Nanobody edits against a bacterial DUF3764 domain-containing protein

The starting design was a nanobody modelled against the helices and strands of a bacterial DUF3764 domain-containing protein. All structures and binding outcomes described here were computed, not measured.

Target sequence: MEIFFIAKFTCSYNEWKSVYDGDLELRKQFMKDDLVGKVNENTAMIKATITDPEKMEKVMSERIPEIAPKLGLEHEIYTLTKMNNE

Starting nanobody: QVQLVESGGGLVQPGGSLRLSCAASGSTRIFLSMGWYRQAPGEQRESVASMLFTGNTNYADSVKGRFTISRDNAKNTVALQMNSLKPEDTAVYYCHAERLTKEEVEEYWGQGTQVTVSS

Predicted starting complex, target first:
């Protein structure tokens, strides 16, 4: 399943990206093929294929609250549906 | 099969408080999202408050500062503390939860609990 995240943070993009990149081994447990885009200094987008939804729930529910206060981090989470008119 | 069971509804006077609680059974997995919707007679169901598995909350403008959502991921429960209740808060309140599978988002709804705010 493909998931799209909007990450919103009060830190700089580079600070967020440093933490994101440092968490690669955690993310690999439940996702692959992540694409990361900078929207602005306080917003990023991530598209990824979720390989293990249950592990995503466990890992993120522990990790995100740990880092969120320092980064001012919040997420919006969307699923992607293929349109009939491609 | 996942079931959501609400409790804590009832009749209360304006300015009063109620605490709604919802427990999920049939799964030990953490839900992606848990929260509350409400529907008054003749109106559409509207989101009241929600909390992601990561702790992020969202509130309807009409309840901000009066209602507080909380979650216990270990117990798969969500609660809504409703303070400073107004007659306009009268509705059936529904527990709502979402989780991912490999194929889809699964949504679950409780049966609803009546909240009545009246003199």
């Amino acid at each position: 399943m493909e998931i799209f995240f909007i990450a919103k943070f009060t830190c700089s993009y580079n600070e967020w990206k440093s933490v994101y990149d440092g968490d690669l081994e955690l993310r690999k447990q439940f996702m692959k093929d992540d694409l990361v885009g900078k929207v602005n200094e306080n917003t990023a987008m991530i598209k990824a294929t979720i390989t293990d939804p249950e592990k995503m729930e466990k890992v993120m529910s522990e990790r995100i609250p740990e880092i969120a206060p320092k980064l001012g981090l919040e997420h919006e989470i969307y699923t992607l549906t293929k349109m009939n008119n491609e | 099969q996942v079931q959501l069971v609400e409790s804590g509804g009832g009749l209360v006077q304006p300015g009063g408080s109620l605490r709604l609680s919802c427990a999920a059974s049939g799964s030990t997995r953490i839900f992606l999202s848990m929260g509350w919707y409400r529907q008054a007679p003749g109106e559409q169901r509207e989101s009241v408050a929600s909390m992601l598995f990561t702790g992020n909350t969202n509130y309807a403008d009409s309840v901000k500062g009066r209602f507080t959502i909380s979650r216990d991921n270990a117990k798969n429960t969500v609660a809504l503390q409703m303070n400073s209740l107004k007659p306009e808060d009268t509705a059936v309140y529904y527990c709502h939860a979402e989780r991912l599978t490999k194929e889809e988002v699964e949504e679950y709804w409780g049966q609803g609990t009546q909240v009545t705010v009246s003199s």

Residues are numbered sequentially along each chain, not by an antibody scheme. In the binder's CDR1, R29 lay against target E54 and formed a salt bridge with E57, which binder I30 also touched. In CDR2, L52 met target I77, F53 covered target M56, E57, M60, S61 and I77, T54 met target M60 and I64, and N56 reached target E74. In CDR3, L100 rested on target M1, I3 and P53, and K102 on target P53. Every edit was to the binder, and each variant was compared with the incumbent, the best design so far.

I30V with F53E made a far poorer predicted binder, with no reliable pose. Valine trimmed the side chain beside target E57, while glutamate put a charge where the ring had covered target methionines and I77. Burying that charge near E57 was a plausible cost, though the edits were not separated.

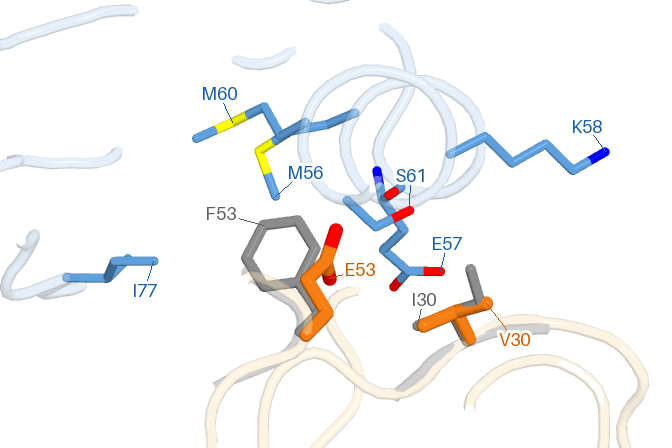
F53E and I30V laid onto the earlier pose near target M56, E57, M60 and I77, with old side chains gray, new ones orange and target residues blue. Dashes in these pictures mark polar contacts in a single prediction; only those that persist from model to model count as bonds in the text.

The calculation favored G55V with N56Q, which became the incumbent. In CDR2, valine reached target P65 where glycine had made no steady contact. The longer glutamine kept target E74, added H75 and hydrogen-bonded to its backbone. Binder F53 shifted from target M56 and E57 toward I64, while binder I30 gained target S61 and binder L32 gained target I77. Either edit could have contributed.

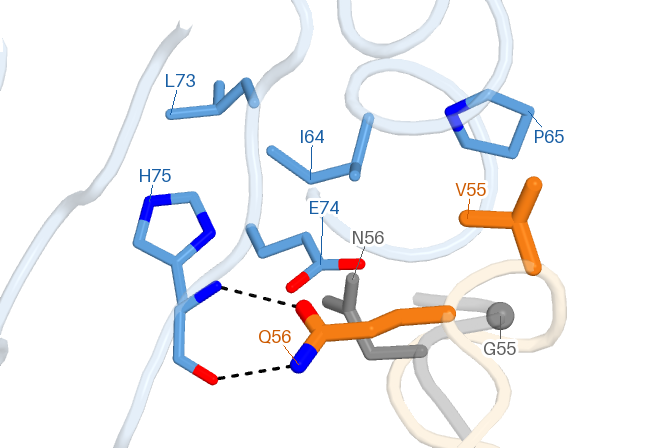
N56Q and G55V beside target I64, P65, E74 and H75.

Predicted binding was much weaker with F53M and V105D, and the pose became uncertain. Binder F53 had sat among target M60, I64, H75 and I77, whereas V105 in CDR3 only grazed target M1 and T79. Flexible methionine may have filled the ring's site poorly, although the new aspartate could also have mattered.

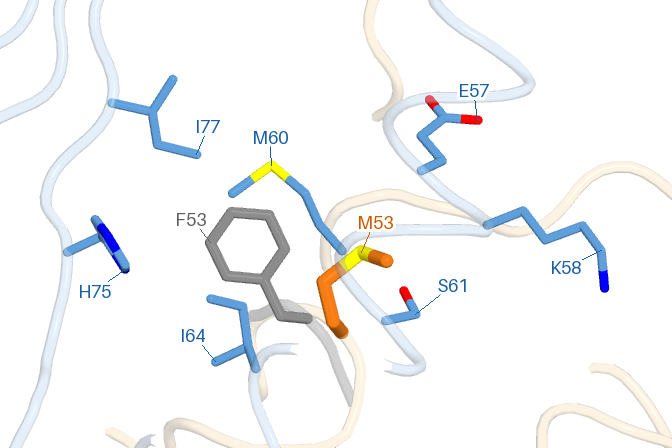
F53M laid onto the earlier pose among target M60, I64, H75 and I77.

R99L and T101M, both in CDR3, left predicted binding essentially unchanged and were not kept. Old and new side chains alike only brushed the target, at E57 and at M1 and P53 respectively. Binder L100 gained packing while K102 lost its backbone hydrogen bond to target M1, perhaps an even trade.

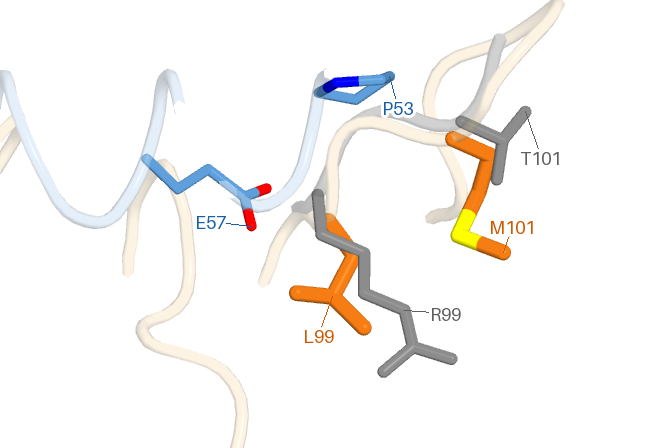
T101M and R99L near target P53 and E57.

R29Y with R99S was strongly disfavored by the calculation and yielded no dependable pose. Both edits removed positive charge near target E57. Binder R29 had supplied the salt bridge, which tyrosine could not, so its loss seemed the likelier cause.

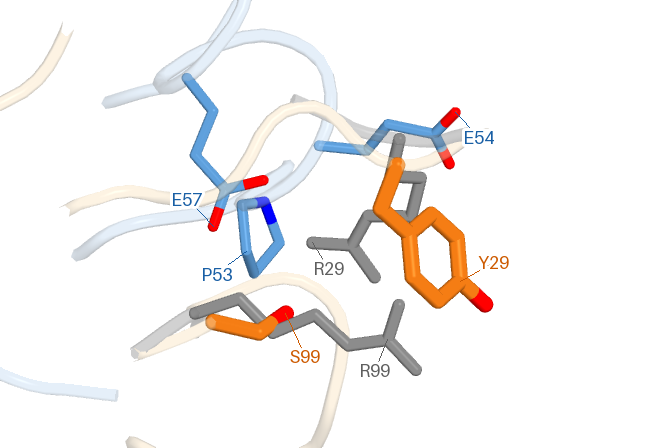
R29Y and R99S laid onto the earlier pose near target P53, E54 and E57.

The CDR1 pair R29H and L32R was predicted to diminish binding sharply, leaving the placement unresolved. Histidine is shorter than arginine and mostly neutral, probably a poor partner for target E57. The other edit put a charge where leucine had touched hydrophobic target I77.

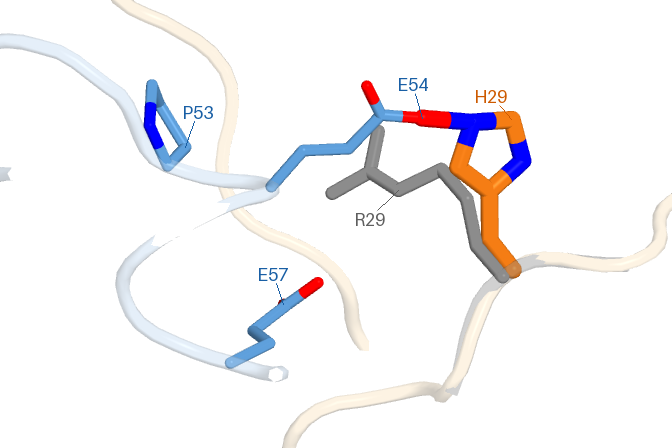
R29H beside target P53, E54 and E57.

With T54D and Q56R, predicted binding was greatly reduced and no convincing pose emerged. Binder T54 had hydrogen-bonded to the backbone of target S61, and Q56 to that of target H75. Aspartate lacks threonine's hydroxyl donor, and arginine may have been too long to reproduce glutamine's bond.

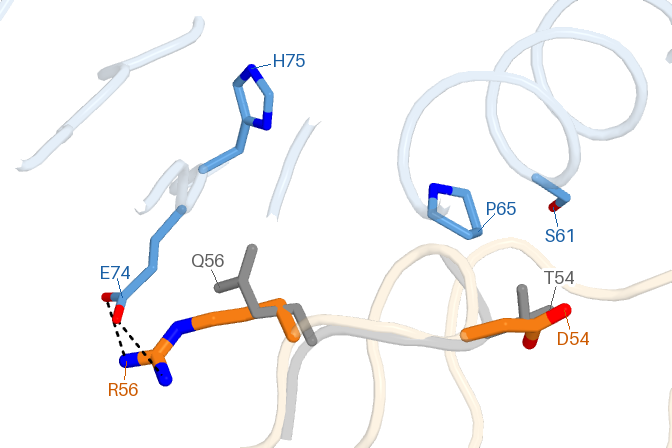
Q56R and T54D near target S61, P65, E74 and H75.

R29K with L32A also gave a much poorer predicted binder without a settled pose. Lysine kept the charge facing target E57 but lacked arginine's broad hydrogen-bonding group, and alanine shortened the side chain that had reached target I77. Retaining the charge was not enough in this combination.

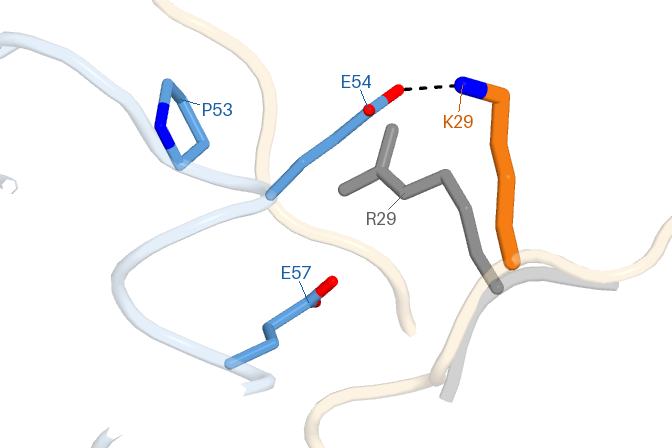
R29K beside target P53, E54 and E57.

Combining I30P, K102Y and E104G left predicted binding about level, so the incumbent stayed. Proline gave up packing on target S61. Tyrosine replaced lysine's backbone bond to target M1 with a bond to the backbone of target T51, and lay against D52 and P53. Binder position 104 remained peripheral. Even an added salt bridge from binder R29 to target E54 brought no net gain.

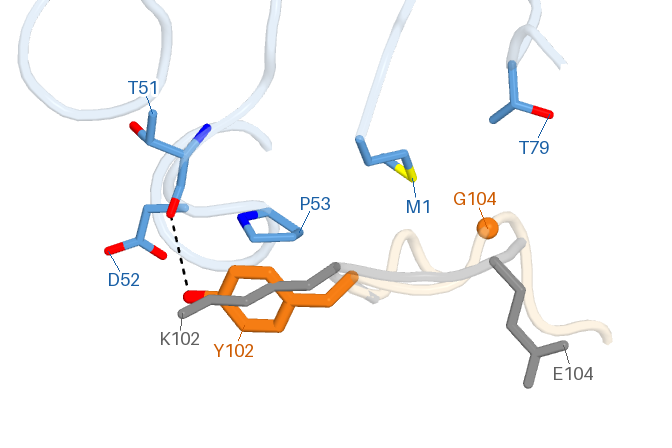
K102Y and E104G near target M1, T51, D52, P53 and T79.

Predicted binding was weaker for I30V with Q56R, whose pose was unreliable. Valine shortened the side chain on target S61, and arginine again replaced the glutamine bonded to target H75. Nearby target E74 might have seemed a natural partner for arginine, but neither variant carrying Q56R supported that idea.

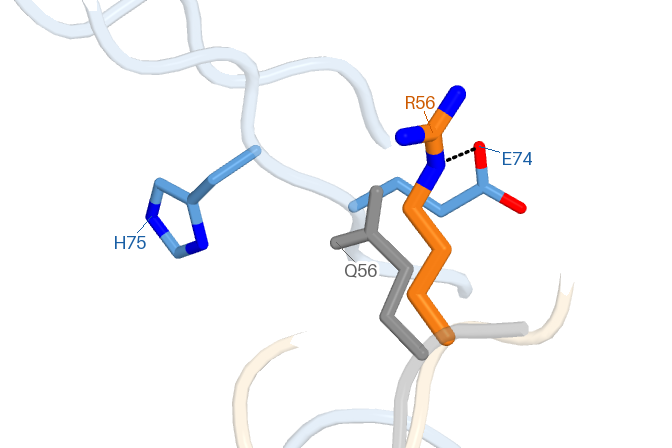
Q56R beside target E74 and H75.

Together, I30V, T54N and E104T improved predicted binding and were carried forward. Valine only skimmed target E57 and S61, asparagine rested on target S61 in place of threonine's hydrogen bond, and position 104 still hardly met target M1. These contacts did not explain the gain. Since I30V was tolerated here, F53E and Q56R became the likelier causes of its earlier setbacks.

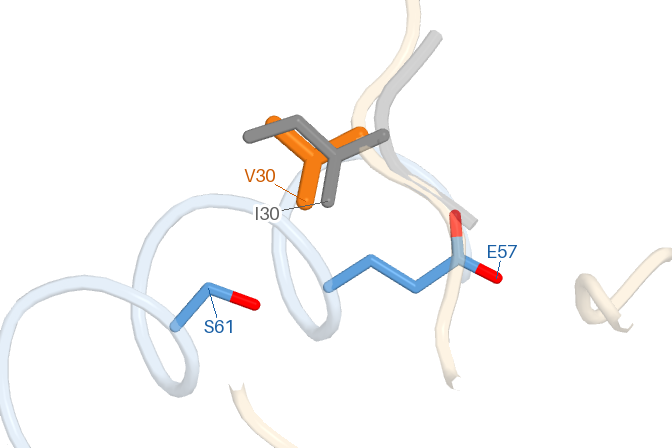
I30V beside target E57 and S61.

The calculation disfavored the CDR3 edits L100V and T104L. Binder L100 had lain against target I3 and M56. Valine kept M56 and the backbone hydrogen bond to target E57, but exchanged I3 for M1 and P53. With position 104 still marginal, the shorter reach at 100 was a plausible explanation.

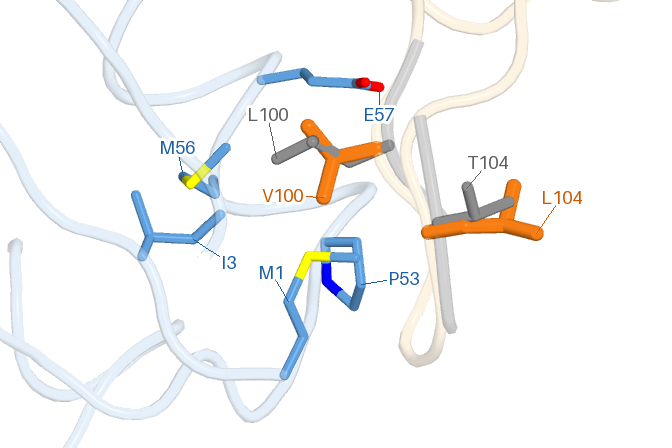
L100V and T104L near target M1, I3, P53, M56 and E57.

R29K, F53M and Q56V made predicted binding far weaker, with no trustworthy pose. They altered the salt-bridging residue at target E57, removed the ring beside target M60 and I77, and eliminated the amide bonded to target H75. The loss could not be assigned to any one.

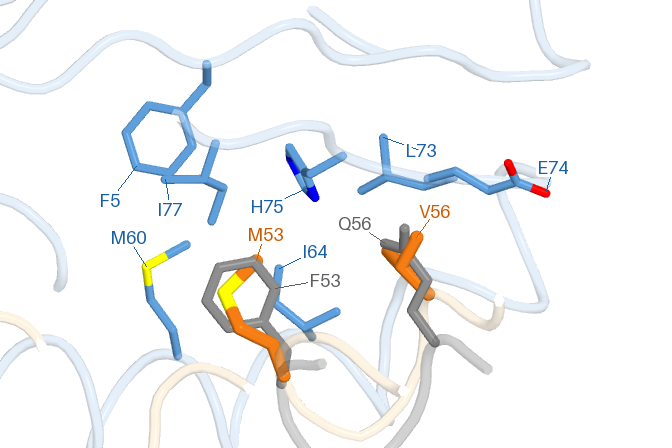
F53M and Q56V near target F5, M60, I64, E74, H75 and I77.

At the same positions, R29S, F53V and Q56E were predicted to diminish binding severely, again without a clear pose. Serine offered target E57 no charge, and valine offered the hydrophobic patch less surface. Glutamate kept glutamine's length but lost its hydrogen-bond donor and risked repelling target E74.

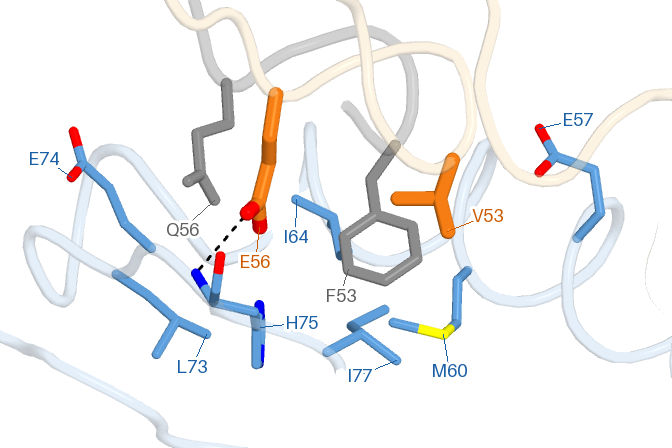
F53V and Q56E near target M60, I64, E74, H75 and I77.

V55W with K102G was a far poorer predicted binder that could not be placed with confidence. Binder V55 had fitted against target I64 and P65, where tryptophan may have been too bulky. Glycine also removed the side chain resting on target P53.

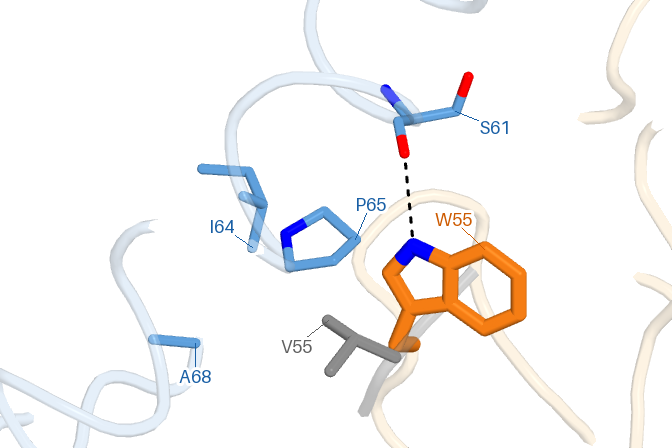
V55W near target S61, I64, P65 and A68.

Predicted binding was greatly reduced by the CDR2 edits L52D and N54E. Aspartate lost leucine's contact with target I77. The new glutamate left target S61 for I64 and H75, hydrogen-bonding to the latter, while binder F53 lost those same residues. The added bond apparently could not repay the disturbed hydrophobic packing.

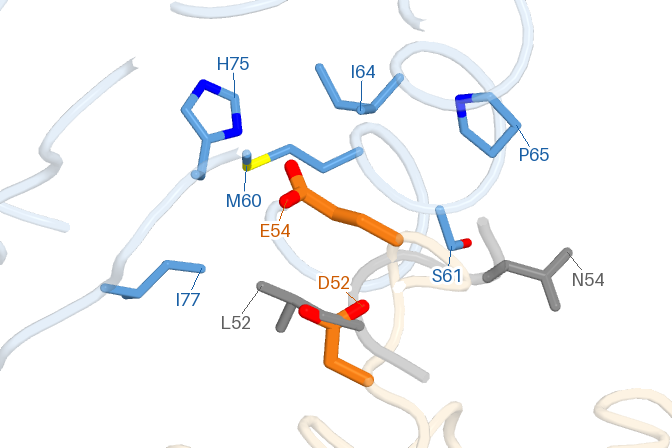
N54E and L52D near target M60, S61, I64, H75 and I77.

N58K with T101G was predicted to boost binding and became the incumbent. Binder position 58 in CDR2 made no steady contact before or after, and position 101 stayed at the fringe of target M1 and P53. Binder L100 gained target M1 as K102 left target P53. Glycine may have let CDR3 settle, or lysine may have complemented the acidic target, but the contacts established neither.

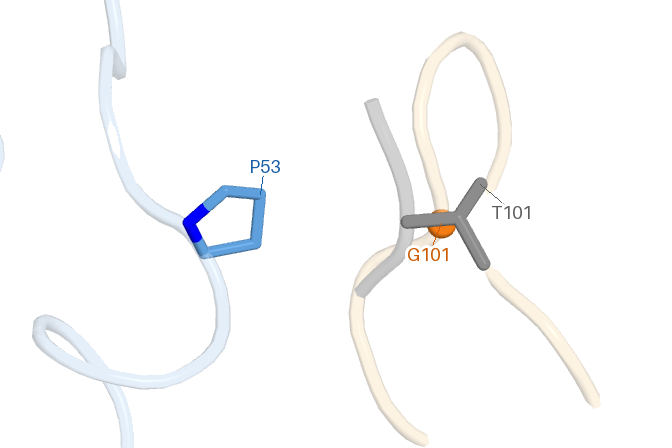
T101G beside target P53.

R29S with G101L weakened predicted binding and was not kept. Serine hydrogen-bonded to target E54, but the salt bridge to E57 was gone. Leucine added no firm contact, and binder L100 traded target M1 for E57. The pose survived, suggesting that arginine was helpful without being indispensable for placement.

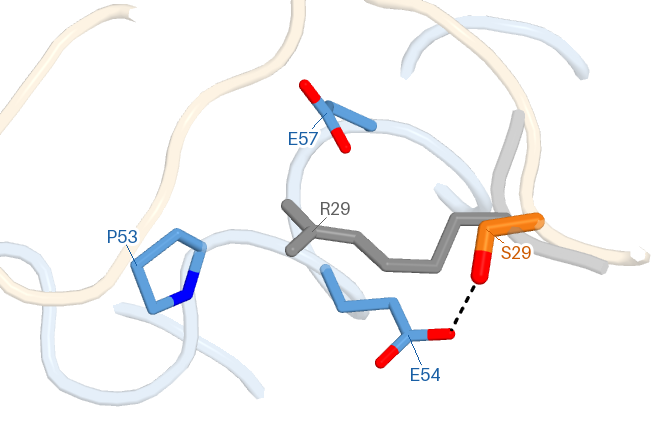
R29S beside target P53, E54 and E57.

The best design carried I30V, T54N, G55V, N56Q, N58K and T101G. Its predicted binding was much stronger than the starting design's, and its interface was modelled with moderate confidence.

Final nanobody: QVQLVESGGGLVQPGGSLRLSCAASGSTRVFLSMGWYRQAPGEQRESVASMLFNVQTKYADSVKGRFTISRDNAKNTVALQMNSLKPEDTAVYYCHAERLGKETVEEYWGQGTQVTVSS

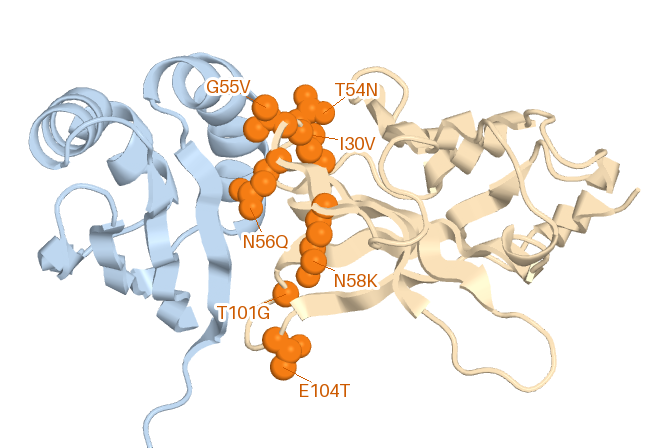
The final complex, with the target pale blue, the binder pale orange and side chains that differ from the start shown as orange spheres.

For this target, the predictions favored a hydrophobic center with polar contacts on either side. At the center were the binder's aromatic F53 on target M60, I64, H75 and I77, its aliphatic L52 on target I77, and its compact V55 on target I64 and P65. On one side, binder Q56 offered a neutral amide to the backbone of target H75. On the other, binder R29 paired with target E57, L32 lay against that same glutamate, and L100 reached target M1, I3, P53 and M56. Binder positions 30, 101 and 104 were more permissive. The predictions argued against acidic residues at binder positions 52 to 54, great bulk at 55, charge at 56, shortening L32 or L100, and replacing R29 or F53. Because every variant combined edits, these preferences remained inferences.